# Side-chain swaps in a nanobody against a bacterial RidA family protein

Target, a bacterial RidA family protein: MSQAVRIGRQVYLSGQVALDERGEKVGPGDAEAQVRQIFRNIERLLEQAGAGLEDVALLTCYLTDAAHFPAYSAVKKEIFPGEAPAGTTVIVAGLLDPHFLLEVEVVASLD

Starting nanobody, numbered sequentially along the chain: DVQLQASGGGSVQAGGSLRLSCVASQNISNFFALGWYRQVPGSQRERVALISGVWIKYAGSVEGRFTISRDNAKNSIYLQMNNLKPEDSAVYYCRAKSSGSYWGQGTQVTVSS

A model of the two together, with the target as the first chain:
């Protein structure tokens, strides 16, 4: 499965979870650590596709529990101070691996 | 609407320095990314330097020579350009990014060998 697909000037990322570059799970039980790793993954993938965090248009966040939202919200505000990109946040029944507390899907535009 | 006014360009000998300024018409804390891009005729705009709340990035070709900074009180961002090379000659544009993308009009930098 591709981690990032570029179609013209739009970039679509597969949902990102708290795996580092070596494929190791990060931050067991630690929502903040997982969110930070997720955004590091997002940045790396965007840069590989010729984009960056500055080009993010839409963030879709899938939480396993509402209790993880404060960590997601706080880190997102650090990365996107002021007027943030469009976003959807929902609570889901679960992710495929119970280690992951959240998953974030990204669309970016170079336009 | 957001207005960006870039200034500070000019002509300089190789090895010289210039400082670019960009003033925004609204509070720059409203934007999640601010930066400088450059363009030579016939090419796409190239990202030069970006600044955000938690990160700064530079193009590899300018790293160590250029410094981006911001002054929230003056609604301004700056690009200090040292050890300029002829390859740095371009029109430089400032950009502010939030839900929209806003561009300054550009300022010409010309570096003679």
């Amino acid at each position: 499965m591709s981690q990032a697909v570029r179609i013209g000037r739009q970039v679509y990322l597969s949902g990102q979870v708290a795996l580092d570059e070596r494929g190791e799970k990060v931050g067991p039980g630690d929502a903040e650590a997982q969110v930070r790793q997720i955004f590091r993954n997002i940045e790396r993938l965007l840069e590989q596709a010729g984009a960056g965090l500055e080009d993010v248009a839409l963030l879709t966040c899938y939480l396993t529990d509402a209790a993880h939202f404060p960590a997601y919200s706080a880190v997102k505000k650090e990365i996107f101070p002021g007027e943030a990109p469009a976003g959807t946040t929902v609570i889901v029944a679960g992710l495929l691996d119970p280690h992951f507390l959240l998953e974030v899907e990204v669309v970016a535009s170079l336009d | 609407d957001v207005q960006l006014q870039a200034s500070g360009g000019g002509s300089v000998q190789a090895g010289g320095s210039l400082r670019l300024s960009c003033v925004a018409s609204q509070n720059i804390s409203n934007f999640f990314a601010l930066g400088w891009y450059r363009q030579v005729p016939g090419s796409q705009r190239e990202r030069v330097a970006l600044i955000s709340g938690v990160w700064i990035k530079y193009a590899g070709s300018v790293e160590g020579r250029f410094t981006i900074s911001r002054d929230n009180a003056k609604n301004s961002i700056y690009l200090q350009m040292n050890n300029l090379k002829p390859e740095d000659s371009a029109v430089y544009y400032c950009r502010a990014k939030s839900s929209g993308s806003y561009w300054g009009q550009g300022t010409q930098v010309t570096v003679s060998s």

All structures and binding effects described here were predicted by computation, not measured in experiments.

## Mutant 1

The binder received tyrosine in place of Phe32, a CDR1 residue that lay against target Glu54, Phe80, Pro81, Ala84 and Pro85. The swap was predicted to disfavor complex formation, so the starting design remained the parent sequence, the best so far. No reliable bound structure emerged. The added hydroxyl may have been hard to accommodate in this largely nonpolar patch.

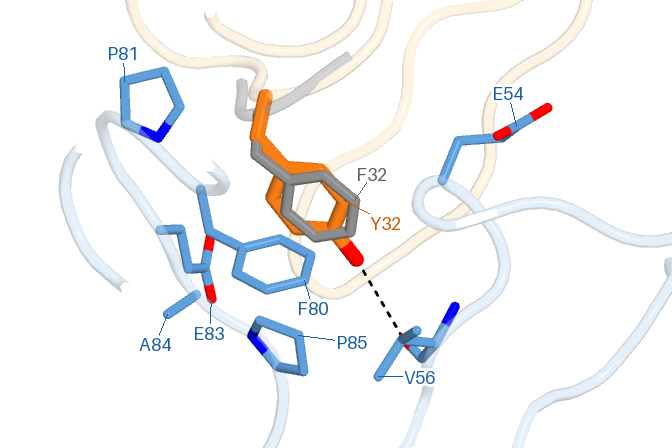
Tyrosine (new, orange) in place of binder Phe32 (old, gray), with target residues in blue, including Glu54, Phe80, Pro81 and Pro85. Only one of the repeated predictions is pictured each time, with dashes for its possible hydrogen bonds; a bond that most other predictions lack is treated as absent in the text.

## Mutant 2

Tyrosine went in place of binder Arg95, which formed a salt bridge from CDR3 to target Asp55. Given this swap, the mutant was expected to fall short of the parent sequence in binding, and it was dropped. Its position on the target was uncertain, but a neutral ring could not have preserved the charge pair.

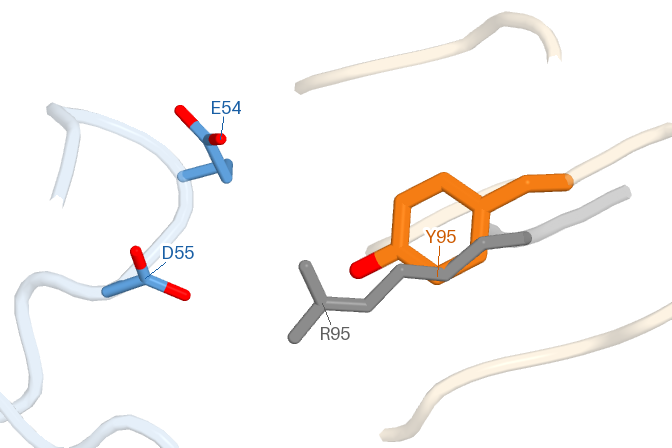
Tyrosine in place of binder Arg95, beside target Glu54 and Asp55.

## Mutant 3

This mutant carried alanine in place of Ser99, a CDR3 residue that touched and hydrogen-bonded to target Glu83. Introducing alanine left predicted affinity about unchanged, and the parent sequence was kept. Ala99 only grazed Glu83, suggesting that the serine's hydrogen bond had been worth little, as is common where water can substitute.

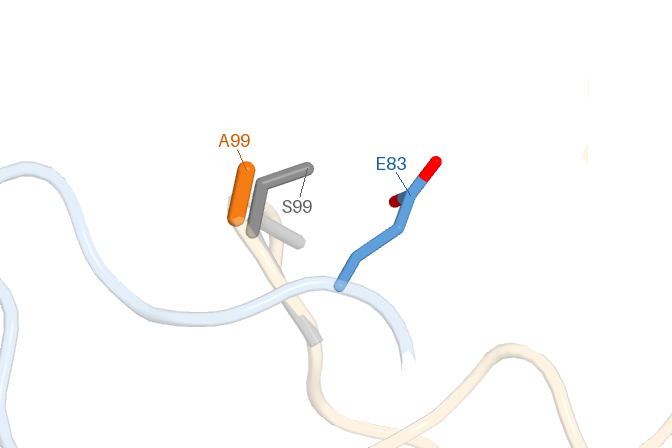
Alanine in place of binder Ser99, beside target Glu83.

## Mutant 4

Histidine was tried in place of binder Arg95, the salt-bridge partner of target Asp55. The computed consequence was weaker binding, so arginine stayed. The complex could not be modelled with confidence. Histidine is shorter than arginine and mostly uncharged at neutral pH, so, like tyrosine, it probably made a poor partner for the aspartate.

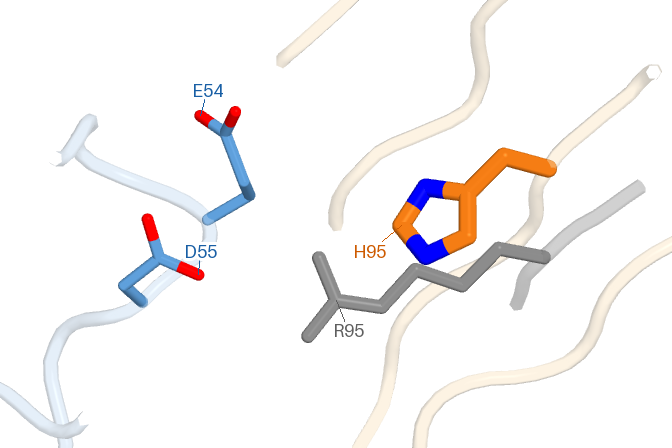
Histidine in place of binder Arg95, near target Glu54 and Asp55.

## Mutant 5

The swap was isoleucine in place of Ala33, a CDR1 residue resting against target Glu54. By prediction, it likely hindered complex formation, and it was set aside. There was no dependable structure to inspect, though a larger, branched side chain may have crowded the glutamate.

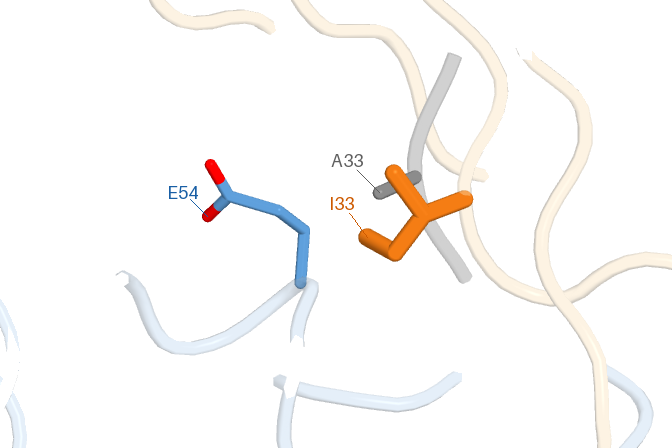
Isoleucine in place of binder Ala33, with target Glu54.

## Mutant 6

Aspartate went in place of binder Phe32, whose ring met target Glu54 and the patch of Phe80, Pro81, Ala84 and Pro85. With this swap, the mutant was expected to bind less well than the parent sequence, which was retained. No clear binding arrangement was found. Aspartate removed the ring and brought negative charge toward an acidic surface, and either could have hurt.

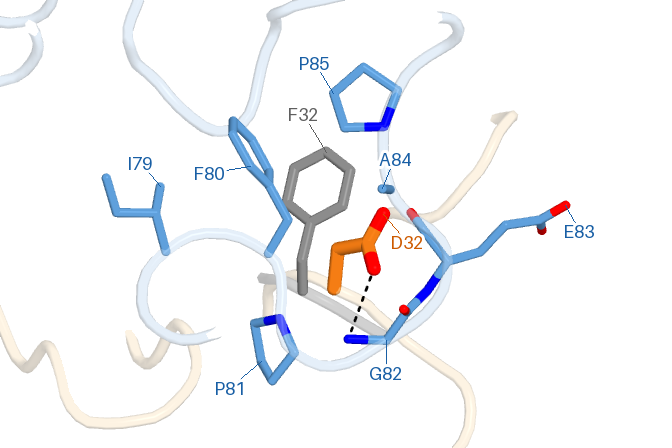
Aspartate in place of binder Phe32, along target residues Ile79 to Pro85.

## Mutant 7

The binder took glycine in place of Asn30 and tyrosine in place of Phe32. Asn30 had shared a backbone-to-backbone hydrogen bond with target Glu83, while Phe32 covered the patch around target Pro81 and Pro85. Introducing the pair decreased predicted affinity, and neither was kept. The bound geometry was unresolved. Tyrosine had already been unfavorable alone, so glycine's role remained unclear.

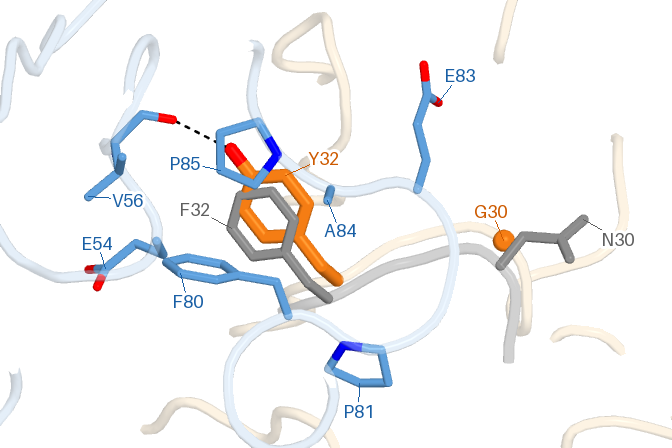
Glycine and tyrosine in place of binder Asn30 and Phe32, near target Glu54, Phe80, Glu83 and Pro85.

## Mutant 8

Arginine was put in place of Lys97, a CDR3 residue that leaned on target Glu54. Modelled binding improved greatly as a result, and this mutant became the parent sequence.

Arg97 hydrogen-bonded to the backbone of target Glu54 and Val56. Elsewhere, binder Ser101 gained a hydrogen bond to the backbone of target Asp111, and binder Lys57 stopped packing against target Glu43. Since lysine and arginine carry the same charge, the gain probably came from geometry: arginine's broad, flat guanidinium group is well suited to bridging backbone carbonyls.

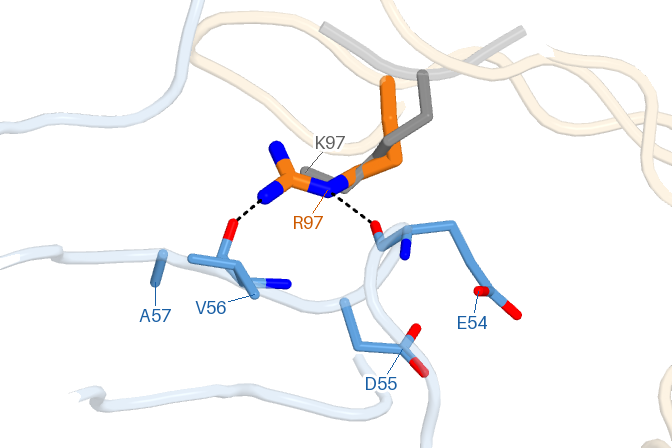
Arginine in place of binder Lys97, with target Glu54, Asp55, Val56 and Ala57.

## Mutant 9

This mutant had arginine in place of Asn30, whose backbone bonded to that of target Glu83. The swap was predicted to leave complex formation essentially unaffected and was not adopted. Arg30 kept the backbone bond and added packing and a salt bridge with Glu83. These contacts did not explain the flat outcome, though the cost of ordering and desolvating a long side chain may have offset them.

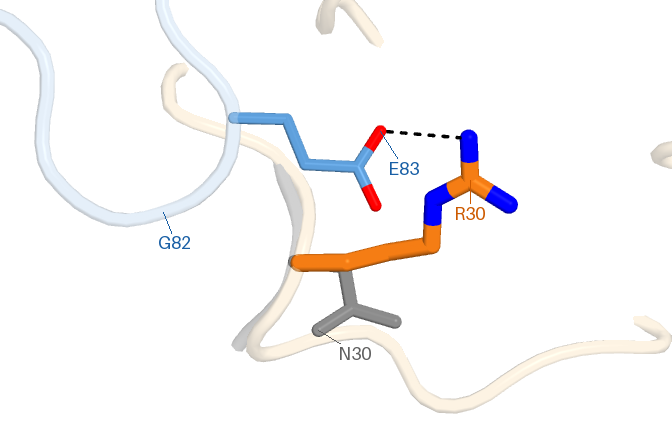
Arginine in place of binder Asn30, beside target Gly82 and Glu83.

## Mutant 10

Tyrosine went in place of binder Arg97, which bonded to the backbone of target Glu54 and Val56. Given tyrosine, the mutant was expected to fall far short of the parent sequence in binding, so Arg97 stayed. No trustworthy complex was obtained. A rigid, neutral ring presumably could neither bridge those backbone groups nor complement the nearby acids.

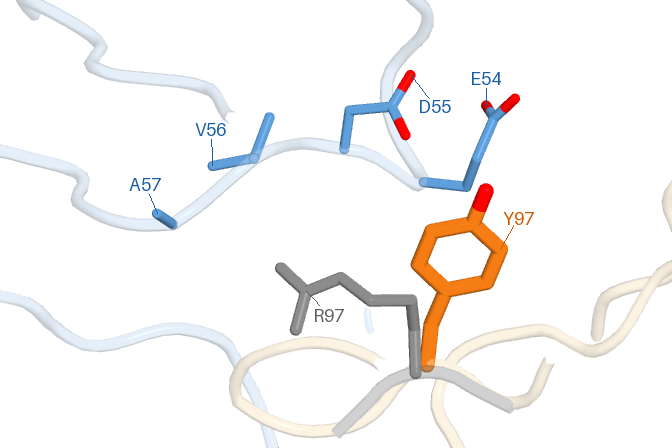
Tyrosine in place of binder Arg97, overlaid on the parent sequence's pose beside target Glu54 to Ala57.

## Mutant 11

CDR1 received tyrosine in place of Asn30, the backbone partner of target Glu83, and valine in place of Phe32, which packed around target Pro81 and now also shared a backbone hydrogen bond with it. Introducing both sharply decreased computed affinity, and they were discarded. The binder's placement was unreliable. Valine may have been too small to cover the patch, but neither swap was tested alone.

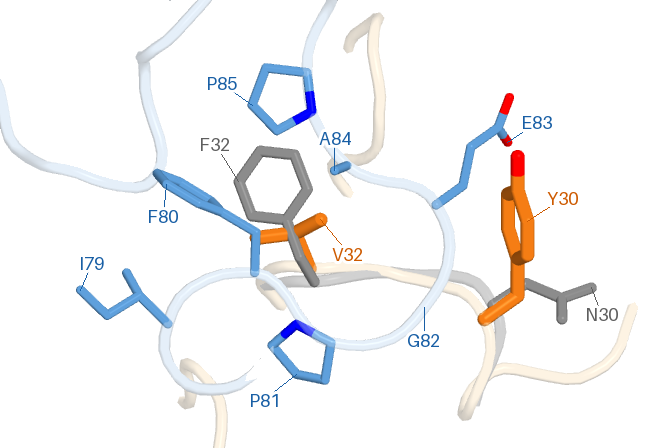
Tyrosine and valine in place of binder Asn30 and Phe32, overlaid on the parent sequence's pose along target Ile79 to Pro85.

## Mutant 12

The swaps were tyrosine in place of binder Phe32, on the target's nonpolar patch, and histidine in place of binder Ser98, which touched target Glu83. The predicted consequence was much weaker binding, and the parent sequence stood. Modelling gave no convincing arrangement. Tyrosine probably contributed, given its earlier result, while histidine's share could not be separated.

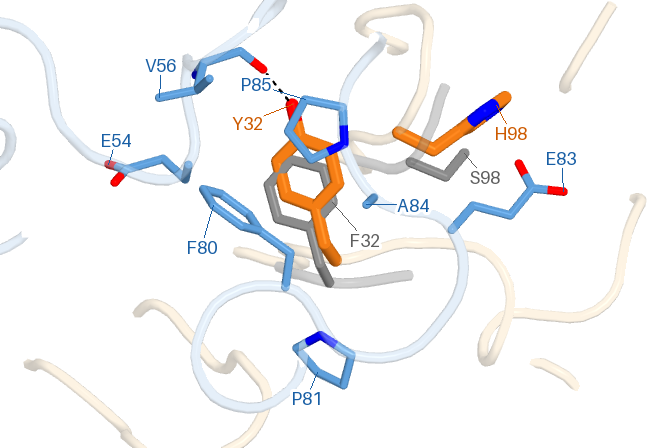
Tyrosine and histidine in place of binder Phe32 and Ser98, near target Glu54, Phe80, Pro81 and Glu83.

## Mutant 13

Arginine was tried in place of binder Phe32, which contacted target Glu54, Phe80, Pro81, Ala84 and Pro85. In the model, this swap disfavored complex formation, and phenylalanine was retained.

Arg32 hydrogen-bonded to the backbone of target Glu54, Val56 and Glu83 and still touched Glu54 and Pro85, but lost Phe80, Pro81 and Ala84. CDR3 gained hydrogen bonds to target Glu83, Ser109 and Asp111, while binder Asn30, Val54 and Lys57 lost contacts with target Glu83, Glu78 and Glu47, respectively. The new polar bonds apparently did not repay these losses.

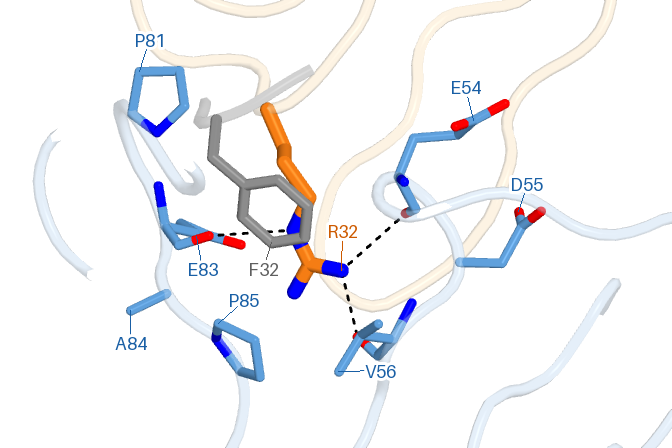
Arginine in place of binder Phe32, among target residues including Glu54, Val56, Glu83 and Pro85.

## Mutant 14

CDR3 took glycine in place of Ser98, which rested on target Glu83, and arginine in place of Ser99, which by now only brushed it. Given both swaps, the mutant was expected to surpass the parent sequence in binding, and it became the new parent.

Arg99 lay against Glu83 and formed a salt bridge with it, while Gly98 made little contact. Binder Asn30 gained packing with the same glutamate, and binder Phe32 lost its backbone bond to target Pro81. The charge pair may have helped, as may glycine's freedom to adjust the loop, but neither effect was isolated.

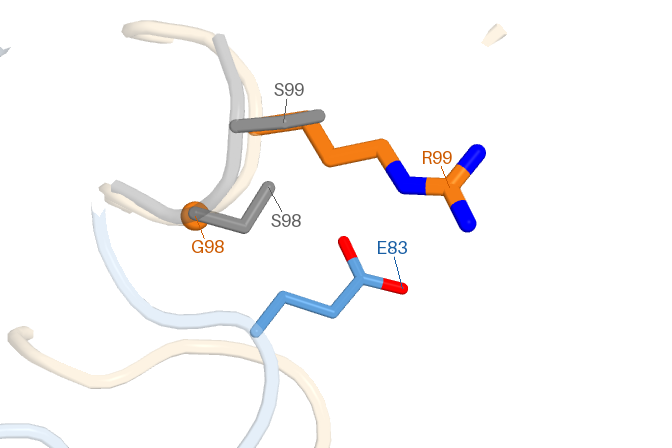
Glycine and arginine in place of binder Ser98 and Ser99, with target Glu83.

## Mutant 15

The binder carried lysine in place of Val54, a CDR2 residue touching target Glu78, and histidine in place of Arg97, which bridged the backbone of target Glu54 and Val56. Introducing them greatly decreased predicted affinity, and both were dropped. The complex was too uncertain to read contacts from. Histidine plausibly lacked the reach and charge of arginine, although lysine may also have hurt.

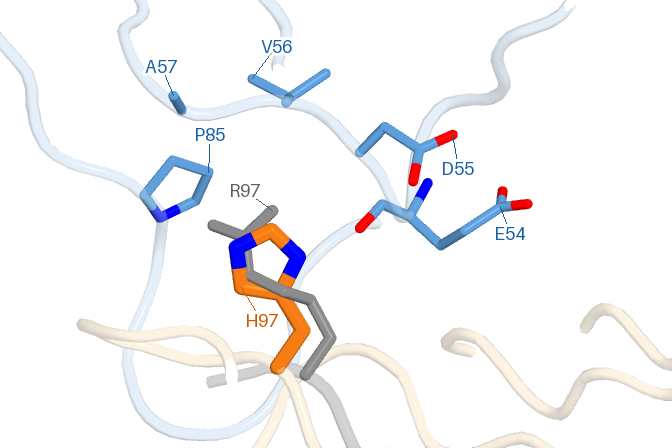
Histidine in place of binder Arg97, near target Glu54 to Ala57 and Pro85.

## Mutant 16

Serine alone went in place of binder Arg97, the hydrogen-bond donor to the backbone of target Glu54 and Val56. Computed binding worsened greatly, and the parent sequence was kept. Ser97 touched Glu54 and bonded to its backbone but missed Val56, while binder Phe32 regained its backbone bond to target Pro81. This suggested that a hydrogen bond to Glu54 could not replace arginine's span and charge.

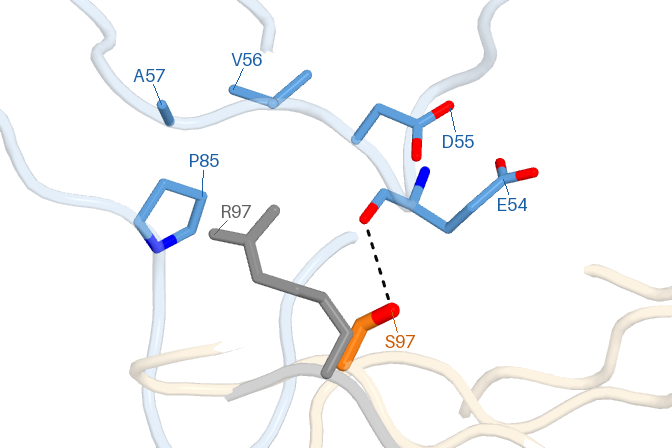
Serine in place of binder Arg97, with target Glu54 to Ala57 and Pro85.

## Mutant 17

This mutant combined lysine in place of Val54, which contacted target Glu78, with asparagine in place of Arg95, which paired with target Asp55. The combination was predicted to strongly disfavor complex formation and was not carried forward. No well-defined complex resulted. Losing the salt bridge was a likely cause, consistent with the other Arg95 swaps, but lysine's contribution was unknown.

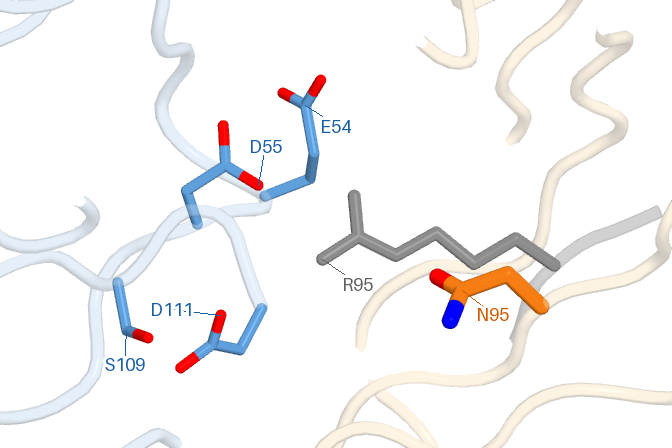
Asparagine in place of binder Arg95, with target Glu54, Asp55, Ser109 and Asp111.

## Mutant 18

Isoleucine went in place of Ser52 in CDR2. This serine had bonded to the backbone of target Ile79 in the starting design but had no consistent contact in the parent sequence. Given isoleucine, the mutant was expected to far surpass its parent in binding, and the swap was kept.

Ile52 nestled against target Leu53, Glu54 and Ile79, and binder Gly53 gained a backbone-to-backbone hydrogen bond with Ile79. Binder Trp55 shifted from target Leu53 to Glu78, while binder Val54 and Ser101 lost their contacts with target Glu78 and Asp111. Isoleucine probably buried a hydrophobic spot that serine had left unfilled.

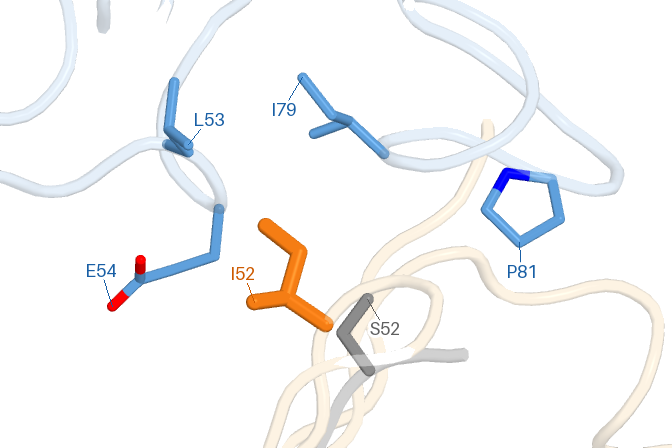
Isoleucine in place of binder Ser52, with target Leu53, Glu54, Ile79 and Pro81.

## The resulting design

Mutant 18 was the best overall, with a confidently modelled interface and predicted binding far better than at the start. It carried isoleucine in place of Ser52, arginine in place of Lys97, glycine in place of Ser98 and arginine in place of Ser99.

Final sequence: DVQLQASGGGSVQAGGSLRLSCVASQNISNFFALGWYRQVPGSQRERVALIIGVWIKYAGSVEGRFTISRDNAKNSIYLQMNNLKPEDSAVYYCRARGRGSYWGQGTQVTVSS

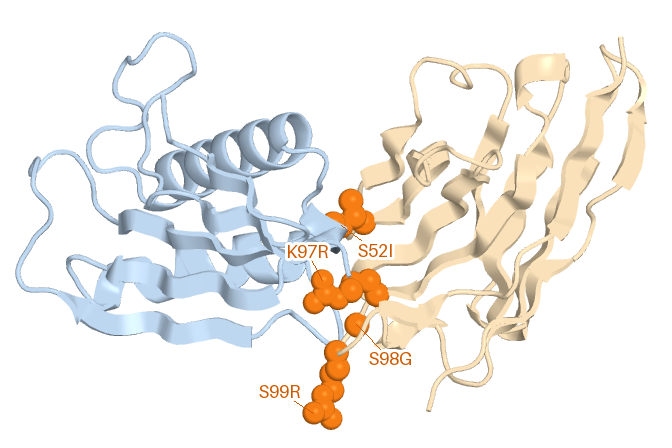
The final complex, with the target pale blue, the binder pale orange and side chains that differ from the start as orange spheres.

## What the target wanted from a binder

The predictions favored well-placed positive charge against this acidic site. Binder Arg95 paired with target Asp55, and binder Arg97 bridged the backbone of target Glu54 and Val56. Gly98 and Arg99 were favored as a pair beside target Glu83, although the final model showed Arg99 packing and bonding through its backbone, without the salt bridge. Binder Tyr37, Arg47 and Leu50 also met target Glu54, and binder Lys57 paired with target Glu43, but these were never varied.

The predictions also favored fitted nonpolar side chains: Phe32 on the target patch of Phe80, Pro81, Ala84 and Pro85, Ile52 against target Leu53 and Ile79, and alanine over the bulkier isoleucine at binder position 33.

They argued against replacing Arg95 or Arg97 with short or aromatic residues, and against a hydroxyl or charge at binder position 32. Extra polar contacts alone did not ensure stronger predicted binding, as arginine at binder positions 30 and 32 showed.